Researcher: The target is a putative pyridoxamine 5'-phosphate oxidase domain-containing protein from Actinomycetota.

Target sequence: MSVRIDPTQVAGAVARRPFAYVITVSSDDGPHVRAVVAQWLGESFVARVGRRTTNNVEETGTATIVWPPLSVGERRHEYDDHTVIADCSAKCRDNGDSHELTAKPKGAVWHRPAK

Starting minibinder: DDDLERILKIQEALRIVIEYLQADAGPPRPFDIDARQRGNNLYMRVRDVRDDSYTLIVADLDTGEFRIIASR

The two are predicted to dock like this:
């Protein structure tokens, strides 16, 4: 069950969520999930990632960011029990021993997890 | 890419596992996942980033069912 979120409203939708998962795929290294703290900087989310995520993003130019639902005790509003899923264009750059992901949402949804 | 449907099944399997691991009422635990496909199965190594404990999960990409095969 998915309800569309306007890409310009994703930052507000996830403002109370403490962290997210970056999902990336590639033909060679296989799929990878990285836990991140995603910070909104004007028009994109920025996060620290590792080499697997960077390599996949360099191949595809894309990433999917998943914010899990809020914990049951923290739910106050209608969509707090939904996952937020954002499909993003993405790039990475080298910051010495770490890499910086920049991910711009192109589409997003509130998604109710299946059981 | 001629395997788009397979890529979407892999992303769905990863998302289902992510949501399962975060469904606990306890404090959230950040983790990474490395995955490999073997046939119709996706083998996932779920690593807690704080203490390097791990859980091995296998998902069936056709049915969407998964099971835990090992954990610390």
């Amino acid at each position: 069950m998915s309800v569309r979120i306007d890409p310009t409203q994703v930052a507000g939708a996830v403002a109370r969520r403490p962290f997210a998962y970056v999902i990336t795929v590639s033909s060679d290294d296989g799929p990878h999930v990285r836990a991140v703290v995603a910070q909104w900087l004007g028009e994109s989310f920025v996060a620290r990632v590792g080499r697997r995520t960077t390599n996949n993003v360099e191949e595809t130019g894309t990433a999917t960011i998943v914010w899990p639902p809020l914990s049951v005790g923290e739910r106050r509003h209608e969509y707090d029990d939904h996952t937020v899923i954002a499909d993003c264009s993405a790039k990475c750059r080298d910051n010495g021993d770490s890499h910086e992901l920049t991910a711009k949402p192109k589409g997003a949804v509130w998604h109710r997890p299946a059981k | 890419d001629d395997d788009l449907e397979r890529i979407l099944k892999i992303q769905e399997a990863l998302r289902i596992v992510i949501e399962y691991l975060q469904a606990d009422a306890g404090p959230p635990r950040p983790f990474d996942i490395d995955a490999r496909q073997r046939g119709n199965n996706l083998y996932m190594r779920v690593r807690d980033v704080r203490d390097d404990s791990y859980t091995l999960i296998v998902a069936d990409l056709d049915t969407g069912e998964f099971r835990i095969i090992a954990s610390r």

Modeller: Every structure and binding outcome here is a prediction, with no measurement behind it.

Researcher: What does I7K do in the binder's first helix?

Modeller: It is predicted to strengthen binding greatly, and this candidate becomes the working design. Isoleucine and lysine both pack against the target's V25, so the contacts don't explain the gain. Lysine may better suit the polar surroundings, which include the target's S27 and E59.

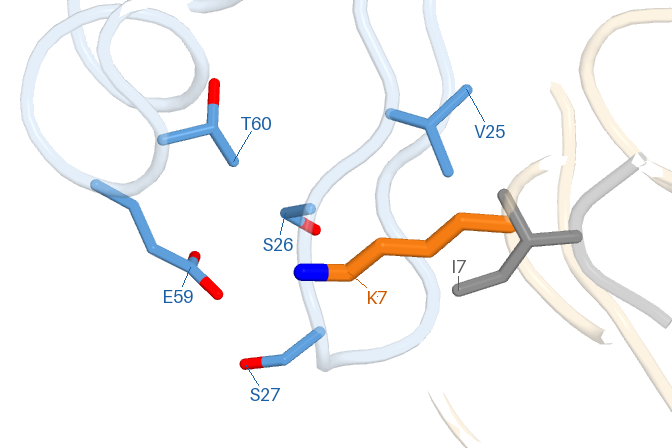
I7K near target V25, S26, S27, E59 and T60, with the old side chain gray, the new one orange and target residues blue. Dashes in these pictures mark polar contacts in a single prediction; some don't hold up in repeat predictions, and the text doesn't count them.

Researcher: What about R6D+F31V+Q37P?

Modeller: The modelled interface deteriorates sharply. Helix position 6 loses its hydrogen bond to the backbone of target S26, and binder I10 comes away from target V25. In the first strand, valine at 31 still meets target Y21 and makes a backbone bond with target A35, while proline at 37 rests on target P31. No single change can be blamed, and none is kept.

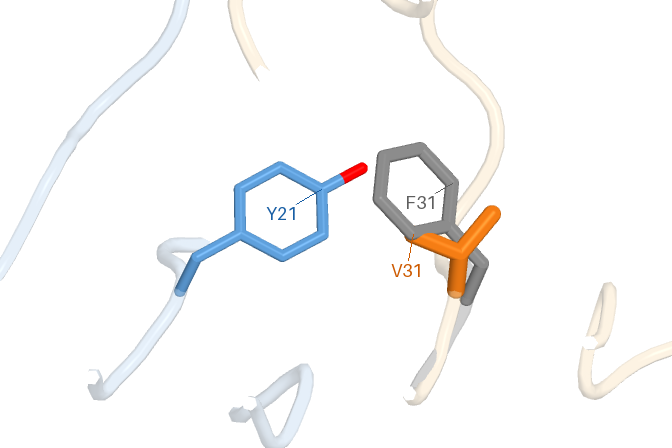
F31V beside target Y21.

Researcher: And Q11L+Q22S+P30A?

Modeller: This candidate is predicted to bind far worse, with no reliable placement on the target. In the working design, helix residues Q11 and Q22 hydrogen-bond to target T64 and Y21 respectively, and loop residue P30 leans on target F19. Leucine cannot make Q11's bond and the other replacements are smaller, so several supports may go at once.

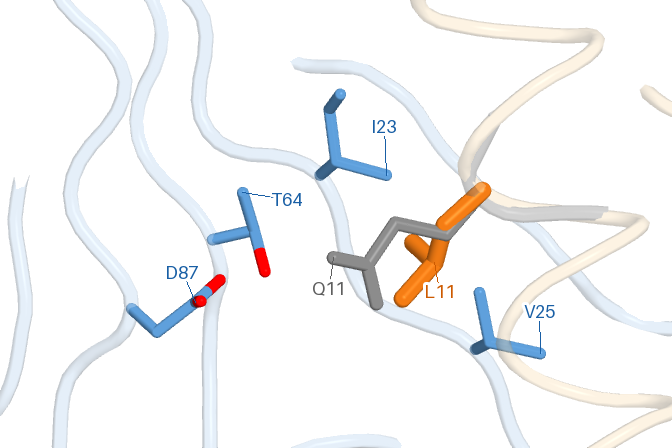
Q11L laid onto the earlier design's pose, with target I23, V25, T64 and D87.

Researcher: How does Q11W+E19T+D32Y fare?

Modeller: It is predicted to destabilize the complex severely, and its position on the target is also uncertain. The original side chains all form hydrogen bonds: Q11 to target T64, E19 to target T83, and D32 to the backbone of target A35. Bulky rings and a short threonine may be unable to reproduce that geometry.

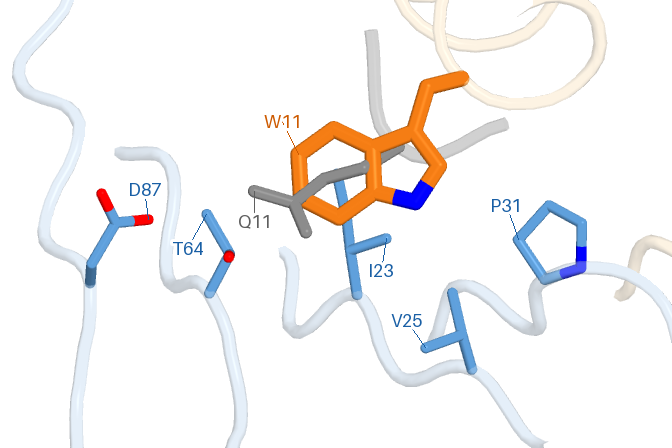
Q11W among target I23, V25, P31, T64 and D87.

Researcher: What happens with F31V+D32M+A35G, all in the first strand?

Modeller: Binding is predicted to weaken considerably. Valine stays against target Y21, but methionine gives up the bond to target A35 and lies on target H32. Glycine keeps the backbone pairing with target P31 but has no methyl group to pack there. Binder Q37 gains contact with target D29, while binder E19 and P30 lose packing on target T83 and F19. The strand may be less firmly seated.

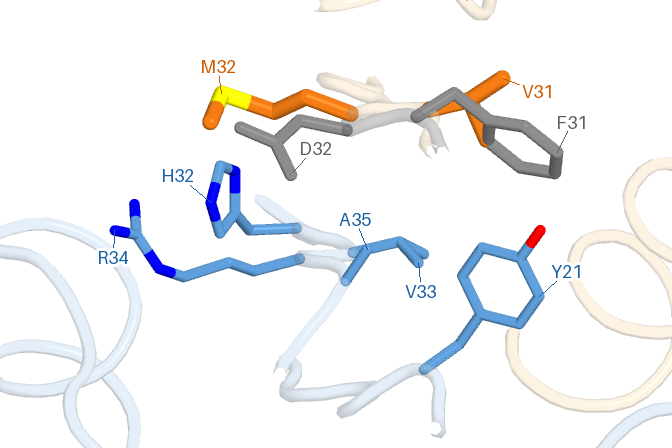
F31V and D32M with target Y21, H32, V33, R34 and A35.

Researcher: What of A25S+F31Y+D32N?

Modeller: The modelled interface improves, and all three changes enter the working design. At the helix end, where alanine had no lasting contact, serine packs and pairs its backbone with target V72. Asparagine, similar in shape to aspartate, preserves the bond to target A35 and adds packing on target R34. Tyrosine only brushes target Y21, where phenylalanine packed.

Elsewhere, binder K7 gains a salt bridge with target E59, and binder E19 bonds to target H111. Binder R15 stops packing on H111, and the strand loses its bonds to target H32. The credit cannot be divided among the changes.

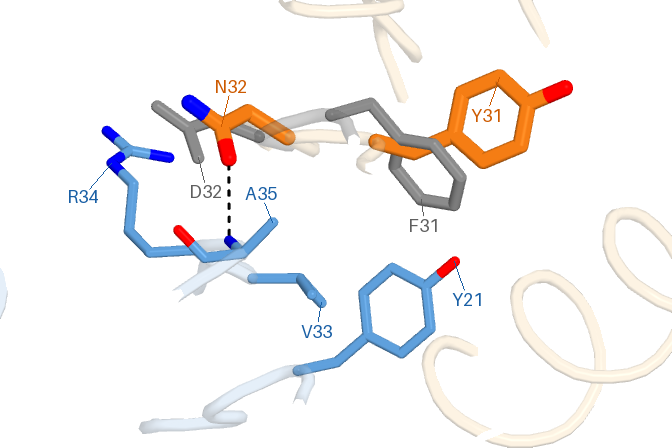
D32N and F31Y near target Y21, V33, R34 and A35.

Researcher: Does A23R alter anything?

Modeller: Predicted binding is essentially unchanged, so the working design keeps alanine. Neither side chain makes steady contact with the target from this helix position, which probably leaves room for arginine but gives it no partner.

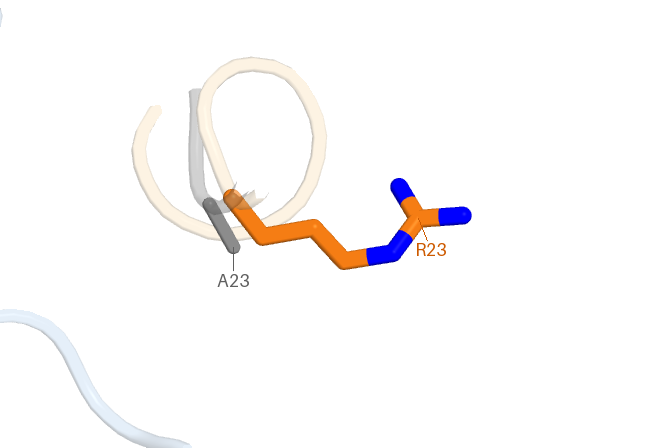
A23R, with no target residue close enough to draw.

Researcher: What comes of R6N+I10R+R15I in the helix?

Modeller: The set is predicted to impair binding badly. Asparagine loses arginine's bonds to the backbone of target S26 and S27. Position 10 still packs on target P31, now bringing a charge to a nonpolar ring, and position 15 stays on target I85. Binder L14 gains contact with target P31, but binder K7 loses target V25, S26 and E59. A loosened start of the helix is a plausible cause.

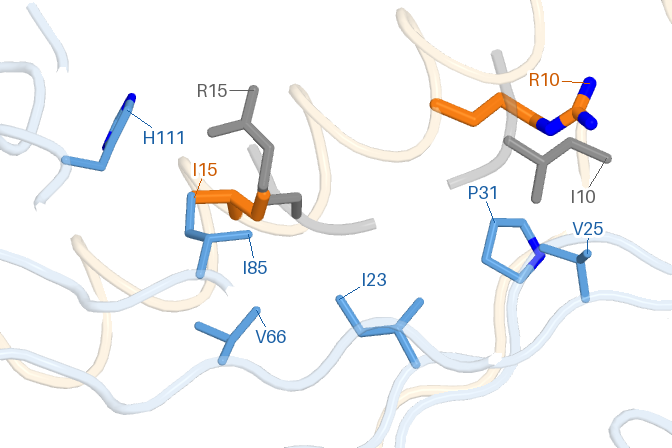
R15I and I10R with target I23, V25, P31, V66, I85 and H111.

Researcher: And D3E+Q37P+Y43F?

Modeller: The complex is predicted to be about as stable as before, and the working design stands. Glutamate at helix position 3 loses aspartate's bond to target S27 and remains near the like-charged target E59. Proline packs on target P31, whereas glutamine only grazed target D29, so a small gain may offset a small loss. Position 43, in the second strand, makes no steady contact either way.

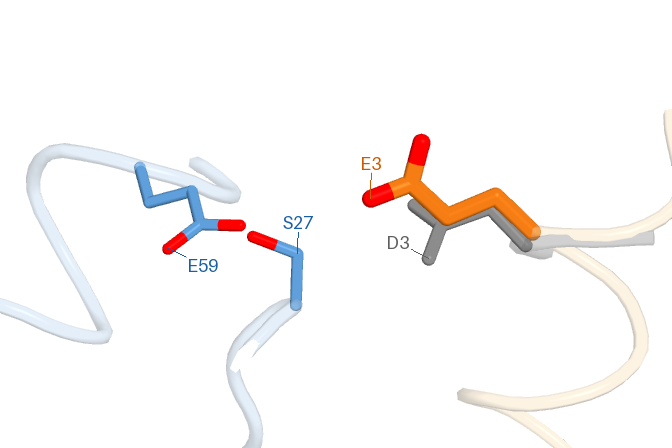
D3E beside target S27 and E59.

Researcher: What does K7R+P27I+R29T do?

Modeller: It is predicted to bind worse. Arginine keeps the positive charge and the packing on target V25, but loses lysine's contacts with target S26, S27 and E59. In the loop, isoleucine drops a faint contact with target S71, while threonine retains the backbone bond to target Y21. The binder strand also trades bonds to target R34 for bonds to H32. Lysine's slimmer tip may fit better, though that change isn't isolated.

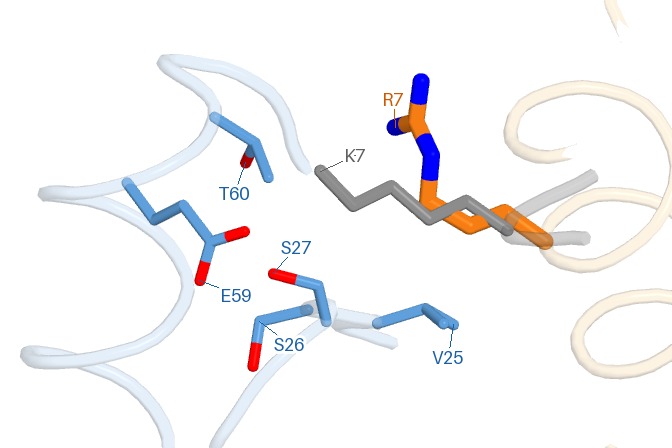
K7R with target V25, S26, S27, E59 and T60.

Researcher: What about Q11G alone?

Modeller: The modelled interface deteriorates drastically. Glutamine both packs against and hydrogen-bonds to target T64, whereas glycine just skims target V66. Here the loss belongs to position 11, probably through the missing side chain and perhaps also because glycine makes helices less stable.

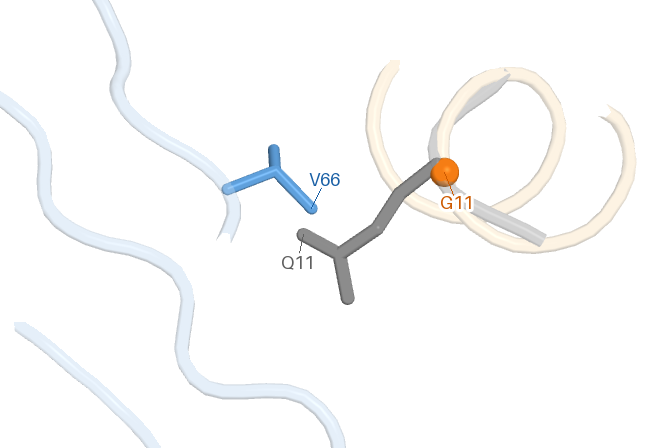
Q11G near target V66, with the old binder laid onto the new pose.

Researcher: How about P27A+Q37L+R38S?

Modeller: Predicted binding holds level, and the changes are not kept. Alanine grazes target S71 as proline did. At the strand's end, both replacements lose contact with target D29, including R38's salt bridge. Binder G26 and P28 gain contacts with target V72 and S71, so either the loop compensates or that bridge contributes little.

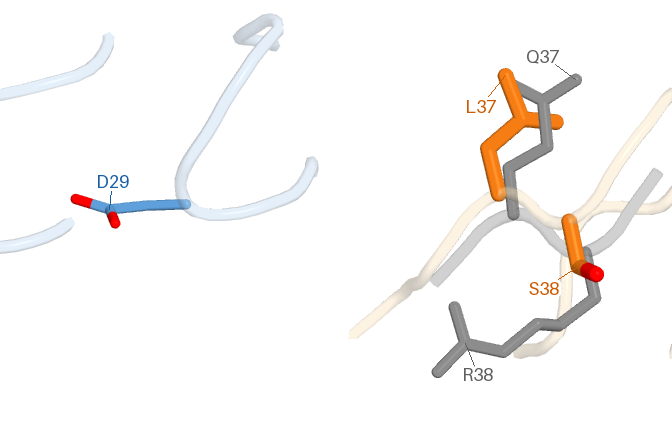
Q37L and R38S near target D29.

Researcher: And K7R+P28L+R29I?

Modeller: This combination is predicted to weaken binding. Leucine keeps the loop's packing on target F19 and P68 and adds P18, while isoleucine preserves the backbone bond to target Y21. Arginine at 7 again retains only target V25. With the loop contacts intact, losing lysine's polar partners is the likelier explanation.

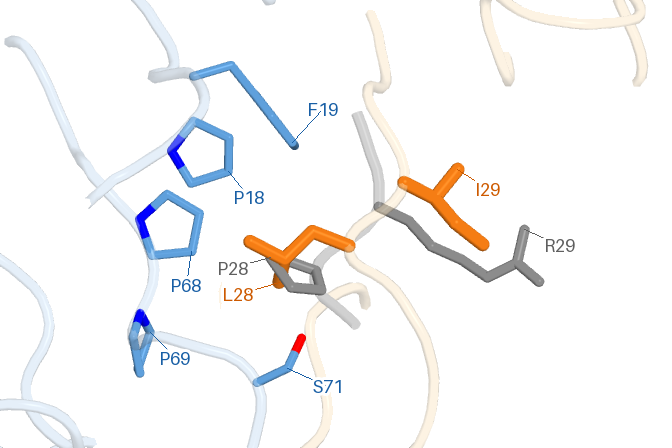
P28L and R29I with target P18, F19, P68, P69 and S71.

Researcher: What happens with Q11R+Q22W+Y54E?

Modeller: It is predicted to destabilize the complex, although the contacts don't show why. Arginine keeps the bond to target T64, adding packing on target I23 and a salt bridge with target D87. Tryptophan exchanges glutamine's bond to target Y21 for one to the backbone of target P69, and spreads across target F19, Y21, P68 and P69. Position 54, in the third strand, stays out of contact. Crowding or an effect on the binder's fold could outweigh the additions.

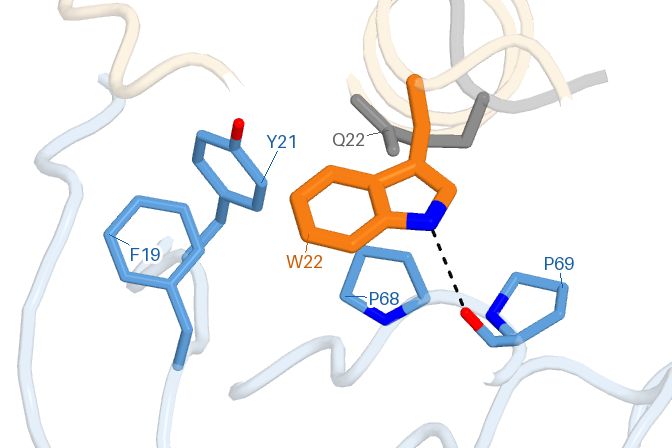
Q22W among target F19, Y21, P68 and P69.

Researcher: What about K7I+Q11A+R29K?

Modeller: The candidate is predicted to bind much worse, and it sits differently on the target. Isoleucine leaves lysine's site around target S27 and E59 for target I23 and T64. Alanine loses the T64 bond and lands on target V66 and I85. Lysine at 29 loses the backbone bond to target Y21 and only brushes F19. Polar residues at 7 and 11 may help hold the helix in register.

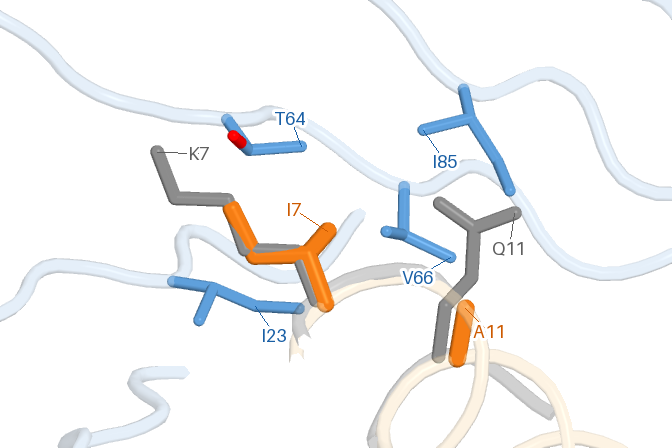
K7I and Q11A with target I23, T64, V66 and I85, the old binder laid onto the new pose.

Researcher: And Q22I+P28R+Q37P?

Modeller: These changes are predicted to improve binding, and they join the working design. Isoleucine gives up the bond to target Y21 and packs on target P68 and P69, whose rings suit a nonpolar partner. Arginine trades packing on target F19 and P68 for a salt bridge with target E74. Proline again rests on target P31. Binder P27 settles on target P69 and S71, and binder Y31 gains a backbone bond to target Y21. Since Q37P also appeared in a neutral candidate, the other two may matter more, but none is isolated.

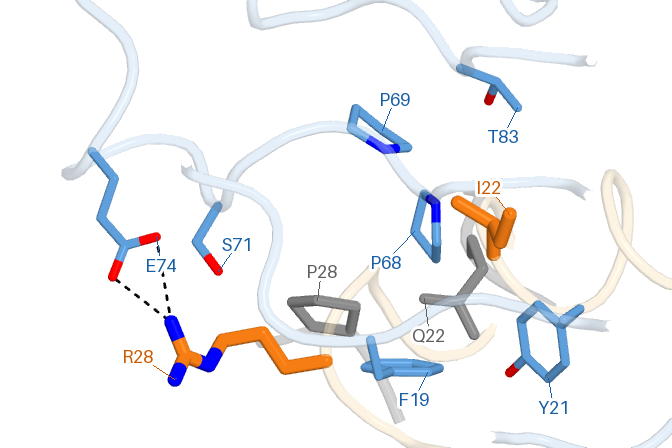
P28R and Q22I with target F19, Y21, P68, P69, S71, E74 and T83.

Researcher: Which design is best overall?

Modeller: That last candidate, carrying I7K+Q22I+A25S+P28R+F31Y+D32N+Q37P. It is predicted to bind far better than the start, with a confidently modelled interface.

Final sequence: DDDLERKLKIQEALRIVIEYLIADSGPRRPYNIDARPRGNNLYMRVRDVRDDSYTLIVADLDTGEFRIIASR

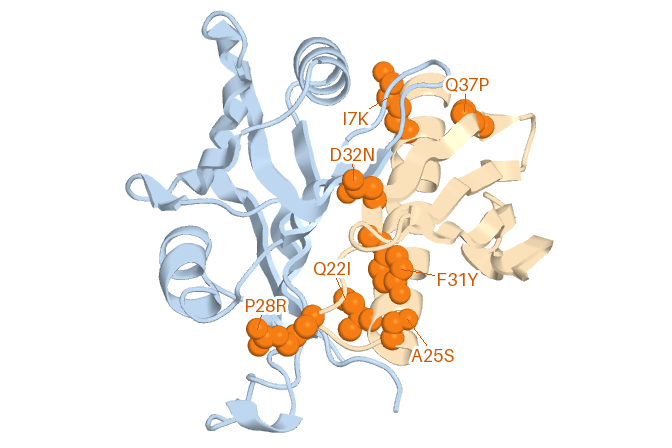
The final complex, with the target pale blue, the binder pale orange and side chains that differ from the start as orange spheres.

Researcher: What does this target want from a binder?

Modeller: The predictions favor a helix and a strand gripping together. Nonpolar binder residues I10, L14, I18 and I33 cover target Y21, I23, V25, P31 and V33, though most were never varied. The strand pairs its backbone with target P31 and V33, while binder D34 bridges to target R34 and R52.

The clearest preferences are lysine at binder position 7, beside target S27 and E59, and glutamine at 11, on target T64. Evidence from combined changes also favors arginine at 6, a short polar residue at 32 that can bond to target A35, and isoleucine at 22 against the target's prolines, together with arginine at 28 reaching target E74. Binder positions 23 and 43 appear tolerant.

The predictions argue against glycine at 11 and, less directly, against arginine at 7, valine at 31 and bulky residues at 32. Extra contacts alone are no assurance of better predicted binding, and the favored designs all keep the helix's polar anchors in place.